# Shaping a minibinder against a MOSC domain-containing protein

The target is a MOSC domain-containing protein from Pseudomonadota.

Target sequence: MPQATPETLALALPHVLAAPKDDAPIHTLCFRKGFGKRDFRESLTLTVAEGVPGERWMKHPWMKLADGSPDPRIQISILGSRVVEAVVTEPEMIHPGDTIVADMDFSEENLPVGTRLRIGTAVVEVSDLWNDACVKWKKRYGKPAFDWVRAPGHPELRLRGVLCRIVEDGEVTVADRIRKI

Starting binder: PLPTAADDREKLRRAREREDEMMRRAESPADRRLAQLMLRLVIGNLRARRALRRRSGEATPDDETLFDV

The two are predicted to dock like this:
Amino acid sequence: MPQATPETLALALPHVLAAPKDDAPIHTLCFRKGFGKRDFRESLTLTVAEGVPGERWMKHPWMKLADGSPDPRIQISILGSRVVEAVVTEPEMIHPGDTIVADMDFSEENLPVGTRLRIGTAVVEVSDLWNDACVKWKKRYGKPAFDWVRAPGHPELRLRGVLCRIVEDGEVTVADRIRKI
Amino acid sequence: PLPTAADDREKLRRAREREDEMMRRAESPADRRLAQLMLRLVIGNLRARRALRRRSGEATPDDETLFDV
């Protein structure tokens, strides 16, 4: 089977929940140039005004405010690396391409809405806009992975990660860690 | 049905070939890191599947040499 199965995902869940609660290592940083393009980098600039300058959020936001401007609640996305481990089961699969992939527990219990995170010299805030699995997630990783994110009792675990706004400009490198403040 | 050890051996071969391709095309340290990470992800998945076969009584002798290449 090329995709994760309900059985393998059920076995992965305890490992996902055992991720660090704080002081978490970063695995990847991704500059999202456009549709289907992943530009993995050693560093990113995060700004309150523009998100990651030049990135997809500014140019092609998938959520907008009432005035048509990009919604800052989606400026960056952070996904748990143990979830990536569970759903990327084939060598041909594309990496999810979230702005940051890090080994951290992103559940509501650990990171309530409004929690601020220091990442390098930047600060971000966990938004109230929860990232549910989308059609692309289902196409890339399969129906079991899609259902897993949405299963009863799982939405509060934020298996698809968190969406954050930037509240203090800064630089992030792959050597930086994510810390609660 | 659960994948067999033979299925997983072929997946490991493809994952190593994919890593080699990514390394040849890599233009930065980040590209090389991603290539290595993707292989580790597949290996971790294959280890989890082997553990599942052992736990469910479906292990075969092929599981013993799965990563011997």

All structures and binding effects described here come from computation, and none is measured.

## The binder's first two helices

Binding after A15N and L34I is predicted to be much weaker than for the parent, the best design so far, which here is the starting binder. The parent's Ala15 rests on target Pro91, and its Leu34 on target Phe40 and His95. The variant has no reliable docked position. A polar amide or a β-branched side chain may fit these spots poorly, but their effects cannot be separated.

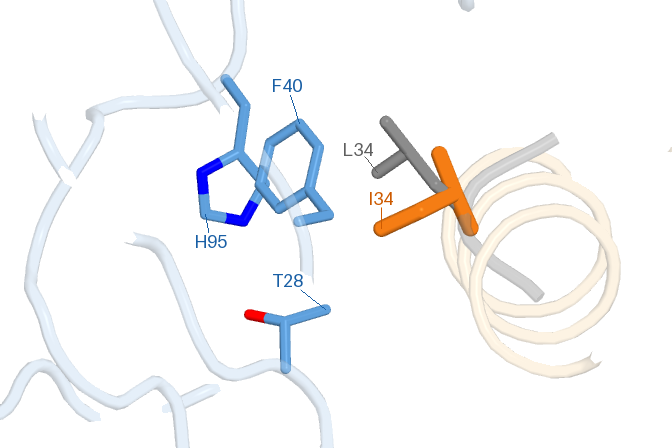
L34I beside target Thr28, Phe40 and His95, with the old side chain gray, the new one orange and target residues blue. Throughout, dashed lines are the polar contacts of just the one model drawn; the description keeps to bonds found in a majority of the models.

The E27D and A48I variant is predicted to associate more readily than the parent. Binder position 27, in a loop, has no lasting target contact either way. On helix 2, Ile48 reaches target Ala12, His15, Glu85 and Ala86, where alanine made no stable contact. This added packing probably explains the gain, despite a lost salt bridge between binder Arg33 and target Glu42. Both mutations enter the parent.

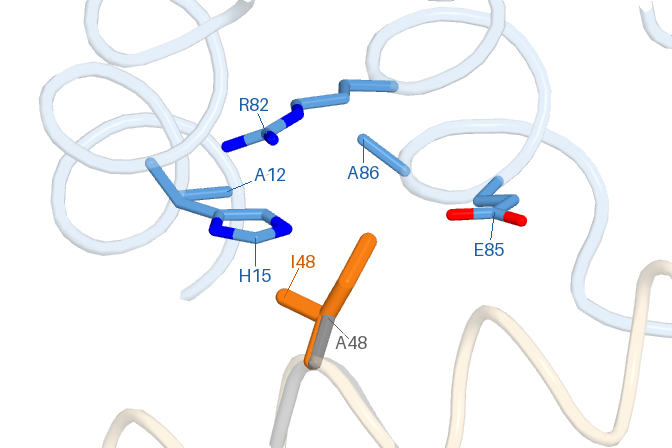
A48I near target Ala12, His15, Arg82, Glu85 and Ala86, with the old binder overlaid on the new pose.

R18D is predicted to fall far short of the parent. Arg18, on binder helix 1, lies against target Pro91 and forms a salt bridge with Glu92. With aspartate, no convincing complex emerges, probably because a short, negative side chain now faces an acidic loop.

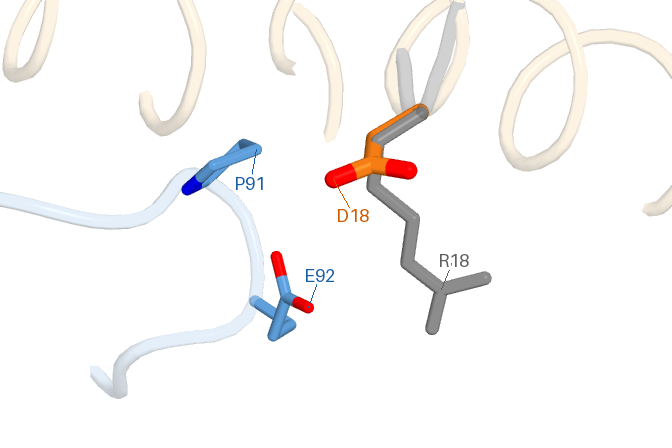
R18D beside target Pro91 and Glu92, with the variant overlaid on the parent's pose.

Binding after L2F and R49M is expected to be weaker. The binder's Phe2 touches target Leu11 as leucine did, and Met49 adds contact with target Thr8. Elsewhere, binder Arg14 gains a salt bridge to target Glu90, but Arg18 loses its own to Glu92, and binder Met22 and Met38 leave target Pro91 and Met93. These distant losses may outweigh the gains, so the parent stays.

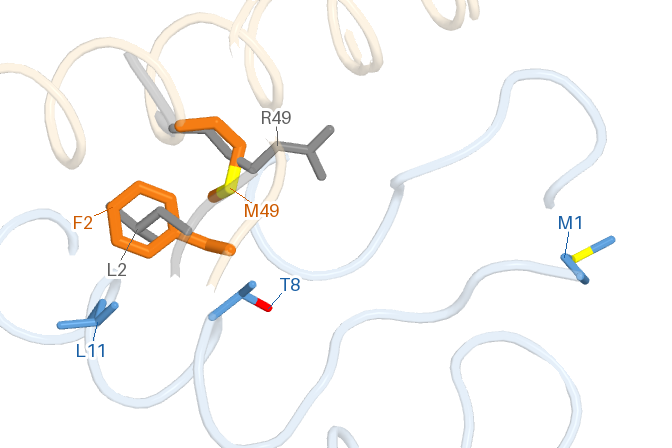
L2F and R49M with target Met1, Thr8 and Leu11.

## The middle of helix 2

The R33M and N45T variant is modelled as associating far less readily than the parent, and its placement is uncertain. Binder Arg33 only grazes target Phe40 in the parent, whereas Asn45 hydrogen-bonds to the backbone of target Glu85 and Ala86. Threonine is shorter and lacks the amide, making it the likelier cause.

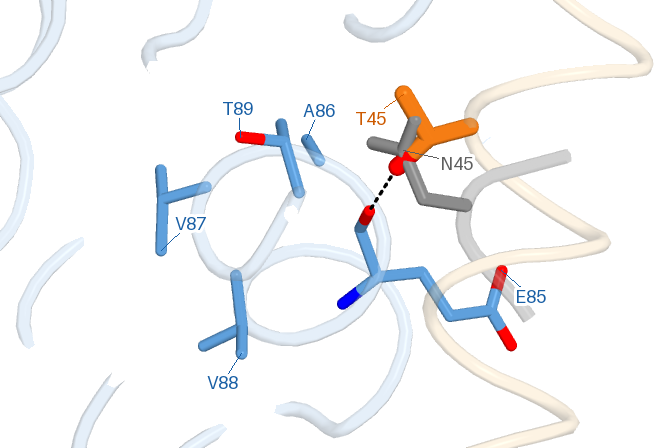
N45T beside target Glu85, Ala86, Val87, Val88 and Thr89.

The pair L41F and N45I is predicted to underperform the parent by a wide margin, again without a dependable pose. Binder Leu41 sits against target Val84 and Val88, where phenylalanine may be too bulky. Isoleucine's side chain also cannot make the hydrogen bonds of Asn45. Both replacements of this asparagine fare badly, though neither is tested alone.

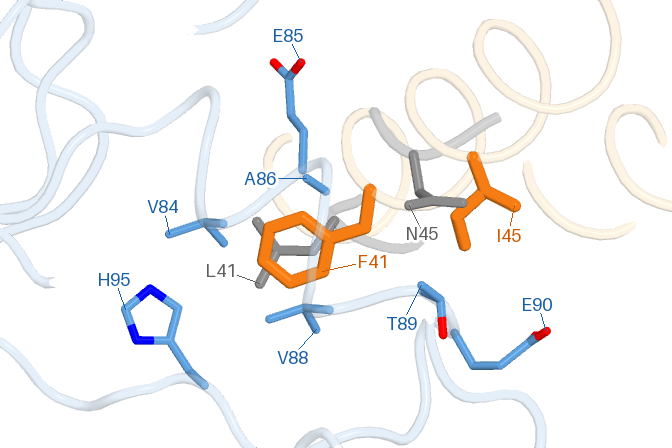
L41F and N45I with target Val84, Glu85, Ala86, Val88, Thr89, Glu90 and His95.

Predicted binding after K11E, L34W and L37F is much weaker, and the binder shifts position. Its Glu11 loses the lysine's hydrogen bond to the target Thr89 backbone and salt bridge to Glu90. Trp34 adds target Thr28 and His95 to its Phe40 contact, while Phe37 keeps Thr28 and trades Phe40 and His95 for His27, Val84 and Val101. Binder Ala15 and Arg18 leave target Pro91, suggesting that the new packing does not make up for loosening helix 1.

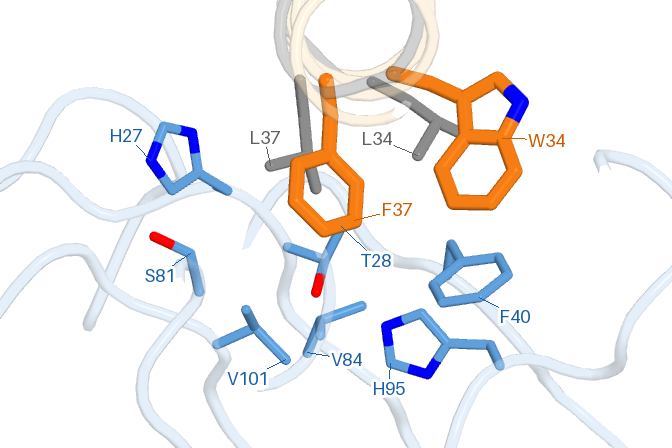
L37F and L34W among target His27, Thr28, Phe40, Ser81, Val84, His95 and Val101, with the old binder overlaid on the new pose.

With L37F alone, the binder is predicted to associate far more readily than the parent. Leucine touched target Thr28, Phe40 and His95, whereas the ring contacts His27, Thr28, Ser81, His95 and Val101, apparently filling a recess more completely. The pose shifts, and binder Arg14 forms salt bridges with target Glu90 and Glu92 as Arg18 releases Glu92. L37F is carried forward. The previous variant's loss therefore seems to require K11E, L34W or both.

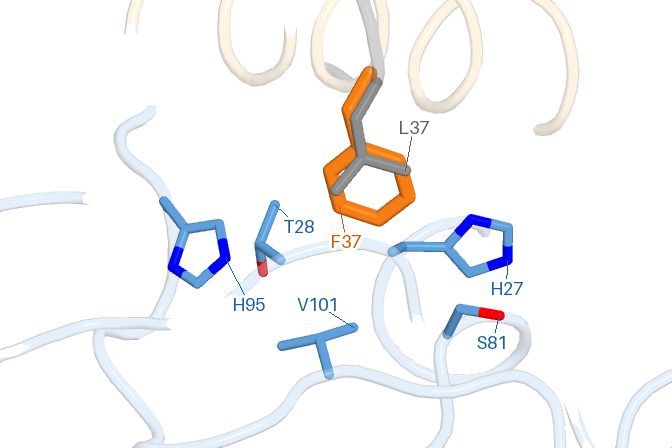
L37F among target His27, Thr28, Ser81, His95 and Val101, with the old binder overlaid on the new pose.

## Helix 3 and the surfaces around target Pro91 and Leu11

D62E is computed to roughly match the parent and is not adopted. Neither acidic side chain makes lasting contact with the target from this position on binder helix 3.

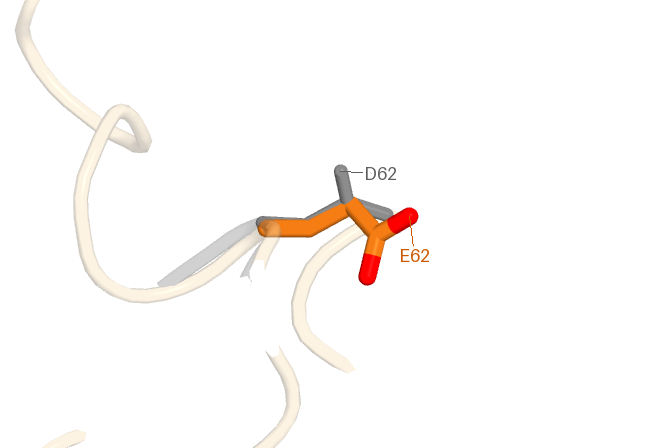
D62E, with no target residue close enough to draw.

Binding after M38R and V42Y is predicted to be far weaker. Binder Met38 nestles against target Ile94 and His95, while arginine instead hydrogen-bonds to the backbone of Pro91 and Met93. Binder Val42 only brushes this loop, but tyrosine presses on target Thr89, Glu90 and Pro91. Meanwhile, binder Lys11 loses its hydrogen bond to target Thr89, and Arg14 loses Glu90 and Pro91. The larger residues may displace these helix 1 contacts.

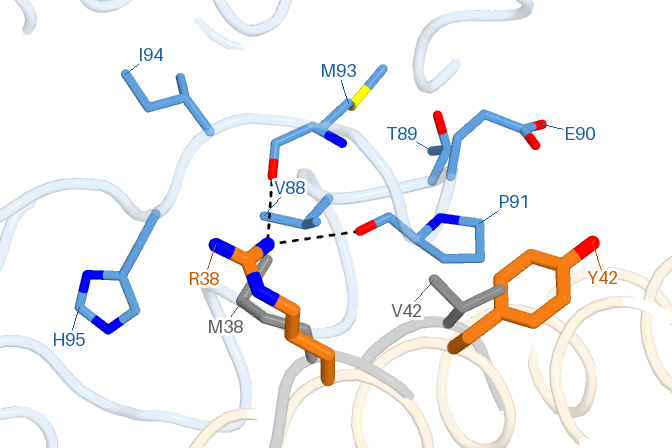
M38R and V42Y with target Val88, Thr89, Glu90, Pro91, Met93, Ile94 and His95.

The A51H variant is expected to associate about as readily as the parent, which is retained. Histidine on binder helix 2 leans on target Leu11, which alanine scarcely reaches, but the extra contact brings no clear benefit.

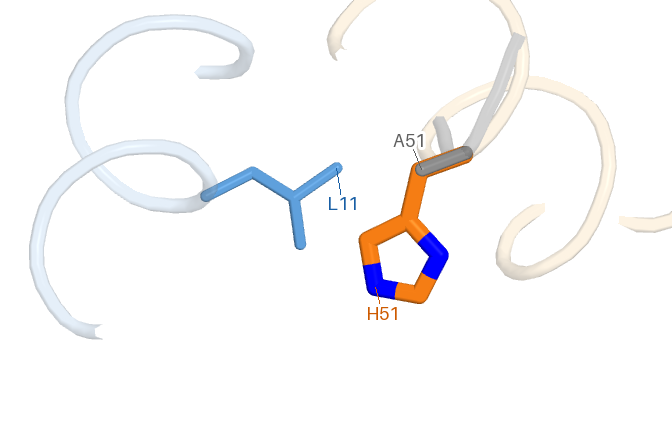
A51H beside target Leu11.

The combination of A15P and V42A ranks far below the parent in predicted binding. The binder's Pro15 still touches target Pro91, but Ala42 loses valine's light contact with target Val88, Glu90 and Pro91. Binder Lys11 loses its bonds to target Thr89 and Glu90, and Met38 leaves target Ile94. Proline may distort helix 1, and the smaller Ala42 may leave the loop less supported.

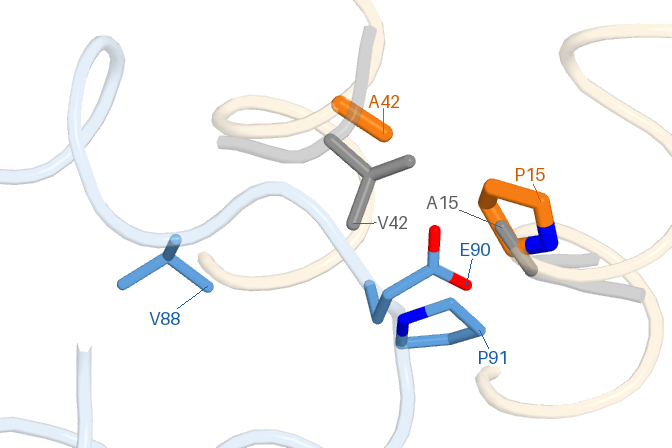
A15P and V42A with target Val88, Glu90 and Pro91.

Binding after D7E, E10R and R25G is modelled as about the same, so the parent stays. These helix 1 positions have no persistent target contact before or after, which probably explains why even a charge reversal is tolerated.

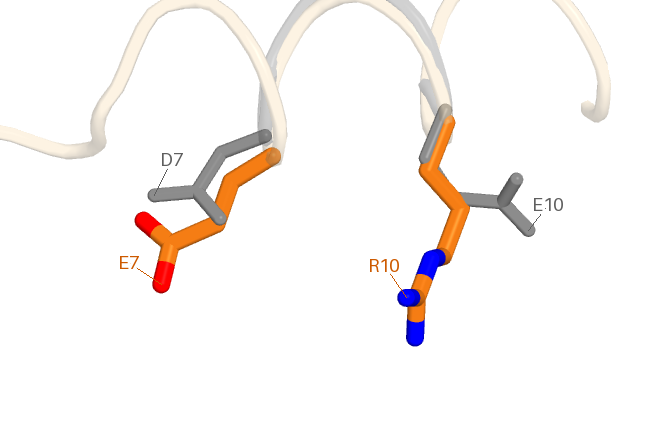
D7E and E10R, with no target residue close enough to draw.

The K11F, A15R and R55F variant is predicted to associate much less readily, and it finds no reliable pose. Phenylalanine cannot reproduce binder Lys11's bonds to target Thr89 and Glu90. Arginine may crowd target Pro91, where Ala15 fits, and Phe55 replaces an arginine that lies against target Leu11. Any of these could contribute.

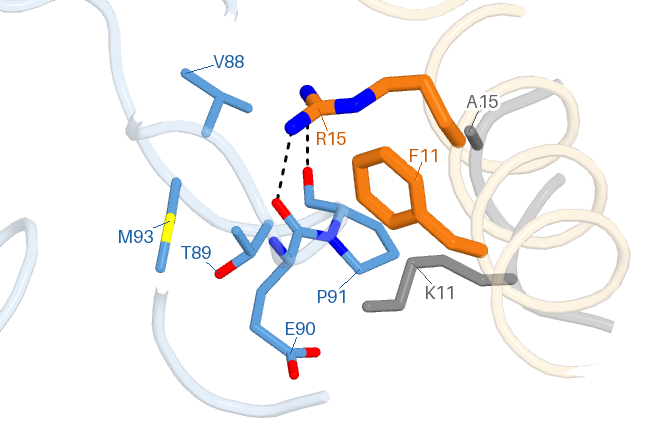
K11F and A15R with target Val88, Thr89, Glu90, Pro91 and Met93.

## Target Glu42 and Val88, and the binder's loops

A30E is predicted to underperform the parent severely. Ala30, near the start of binder helix 2, sits against target Phe40, Arg41 and Glu42, and its backbone hydrogen-bonds to Glu42. Glutamate keeps the packing but loses that bond and brings its negative charge close to Glu42, so repulsion is a likely cause.

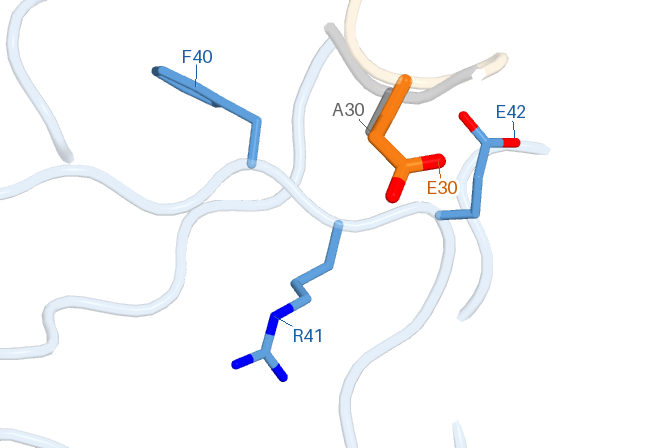
A30E beside target Phe40, Arg41 and Glu42.

Binding after E19R, L41A and D62E is predicted to be stronger. Binder positions 19 and 62 have no stable target contact in either form, and D62E alone made little difference. Ala41 keeps target Val88 but gives up leucine's contacts with Val84 and Glu85, while binder Phe37 gains Val84 and Met38 gains Val88. The smaller residue may let its neighbors settle closer, although Arg19 could also help by making the binder more positive near an acidic surface. All three are kept.

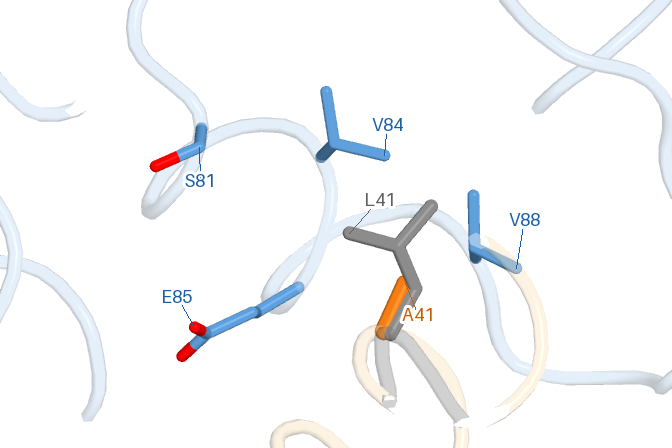
L41A with target Ser81, Val84, Glu85 and Val88.

The D27S, R54A and E58L variant is expected to associate about as readily as the parent and is not kept. Binder loop positions 27 and 58, and position 54 on helix 2, make no lasting target contact with either set of side chains.

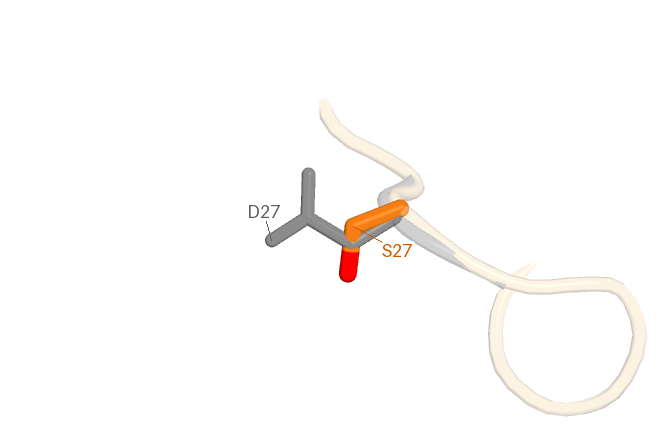
D27S, with no target residue close enough to draw.

## What the target wants from a binder

The best design carries E19R, E27D, L37F, L41A, A48I and D62E. It is predicted to bind far better than the starting binder, with a confidently modelled interface.

Final binder: PLPTAADDREKLRRARERRDEMMRRADSPADRRLAQFMLRAVIGNLRIRRALRRRSGEATPEDETLFDV

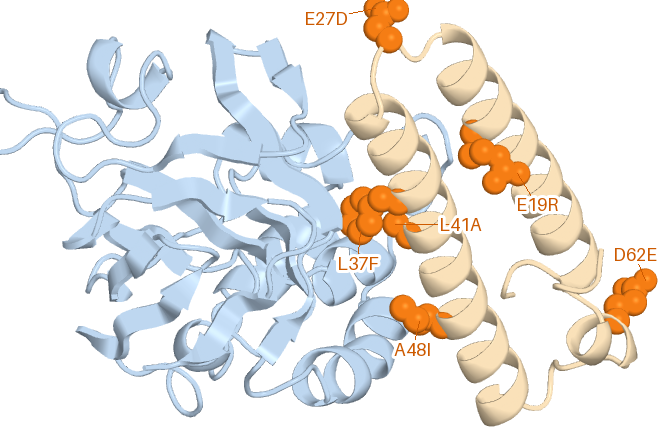
The final complex, with the target pale blue, the binder pale orange and side chains that differ from the start as orange spheres.

On binder helix 1, the predictions favor positive side chains facing the target's acidic Glu90–Glu92 loop: Lys11, Arg14 and Arg18, with a small Ala15 beside them.

On helix 2, the clearest preference is for an aromatic Phe37, lodged among target His27, Thr28, Ser81, Val84, His95 and Val101. Binder Leu34 and Met38 supply hydrophobic packing around target His95, and Ala30 fits near target Glu42, which pairs with binder Arg33. Evidence from combined mutations also supports a small residue at binder position 41, valine at 42, an amide at 45 for the target's Glu85 and Ala86 backbone, and a larger hydrophobic residue at 48 against target Ala12 and Ala86.

The predictions argue against acidic side chains at binder positions 18 and 30. Less certainly, they disfavor replacing Lys11 or Asn45, placing proline at 15, or adding bulk at 34, 38, 41 and 42. Extra contacts seem to help little when they cost helix 1 its hold on the acidic loop.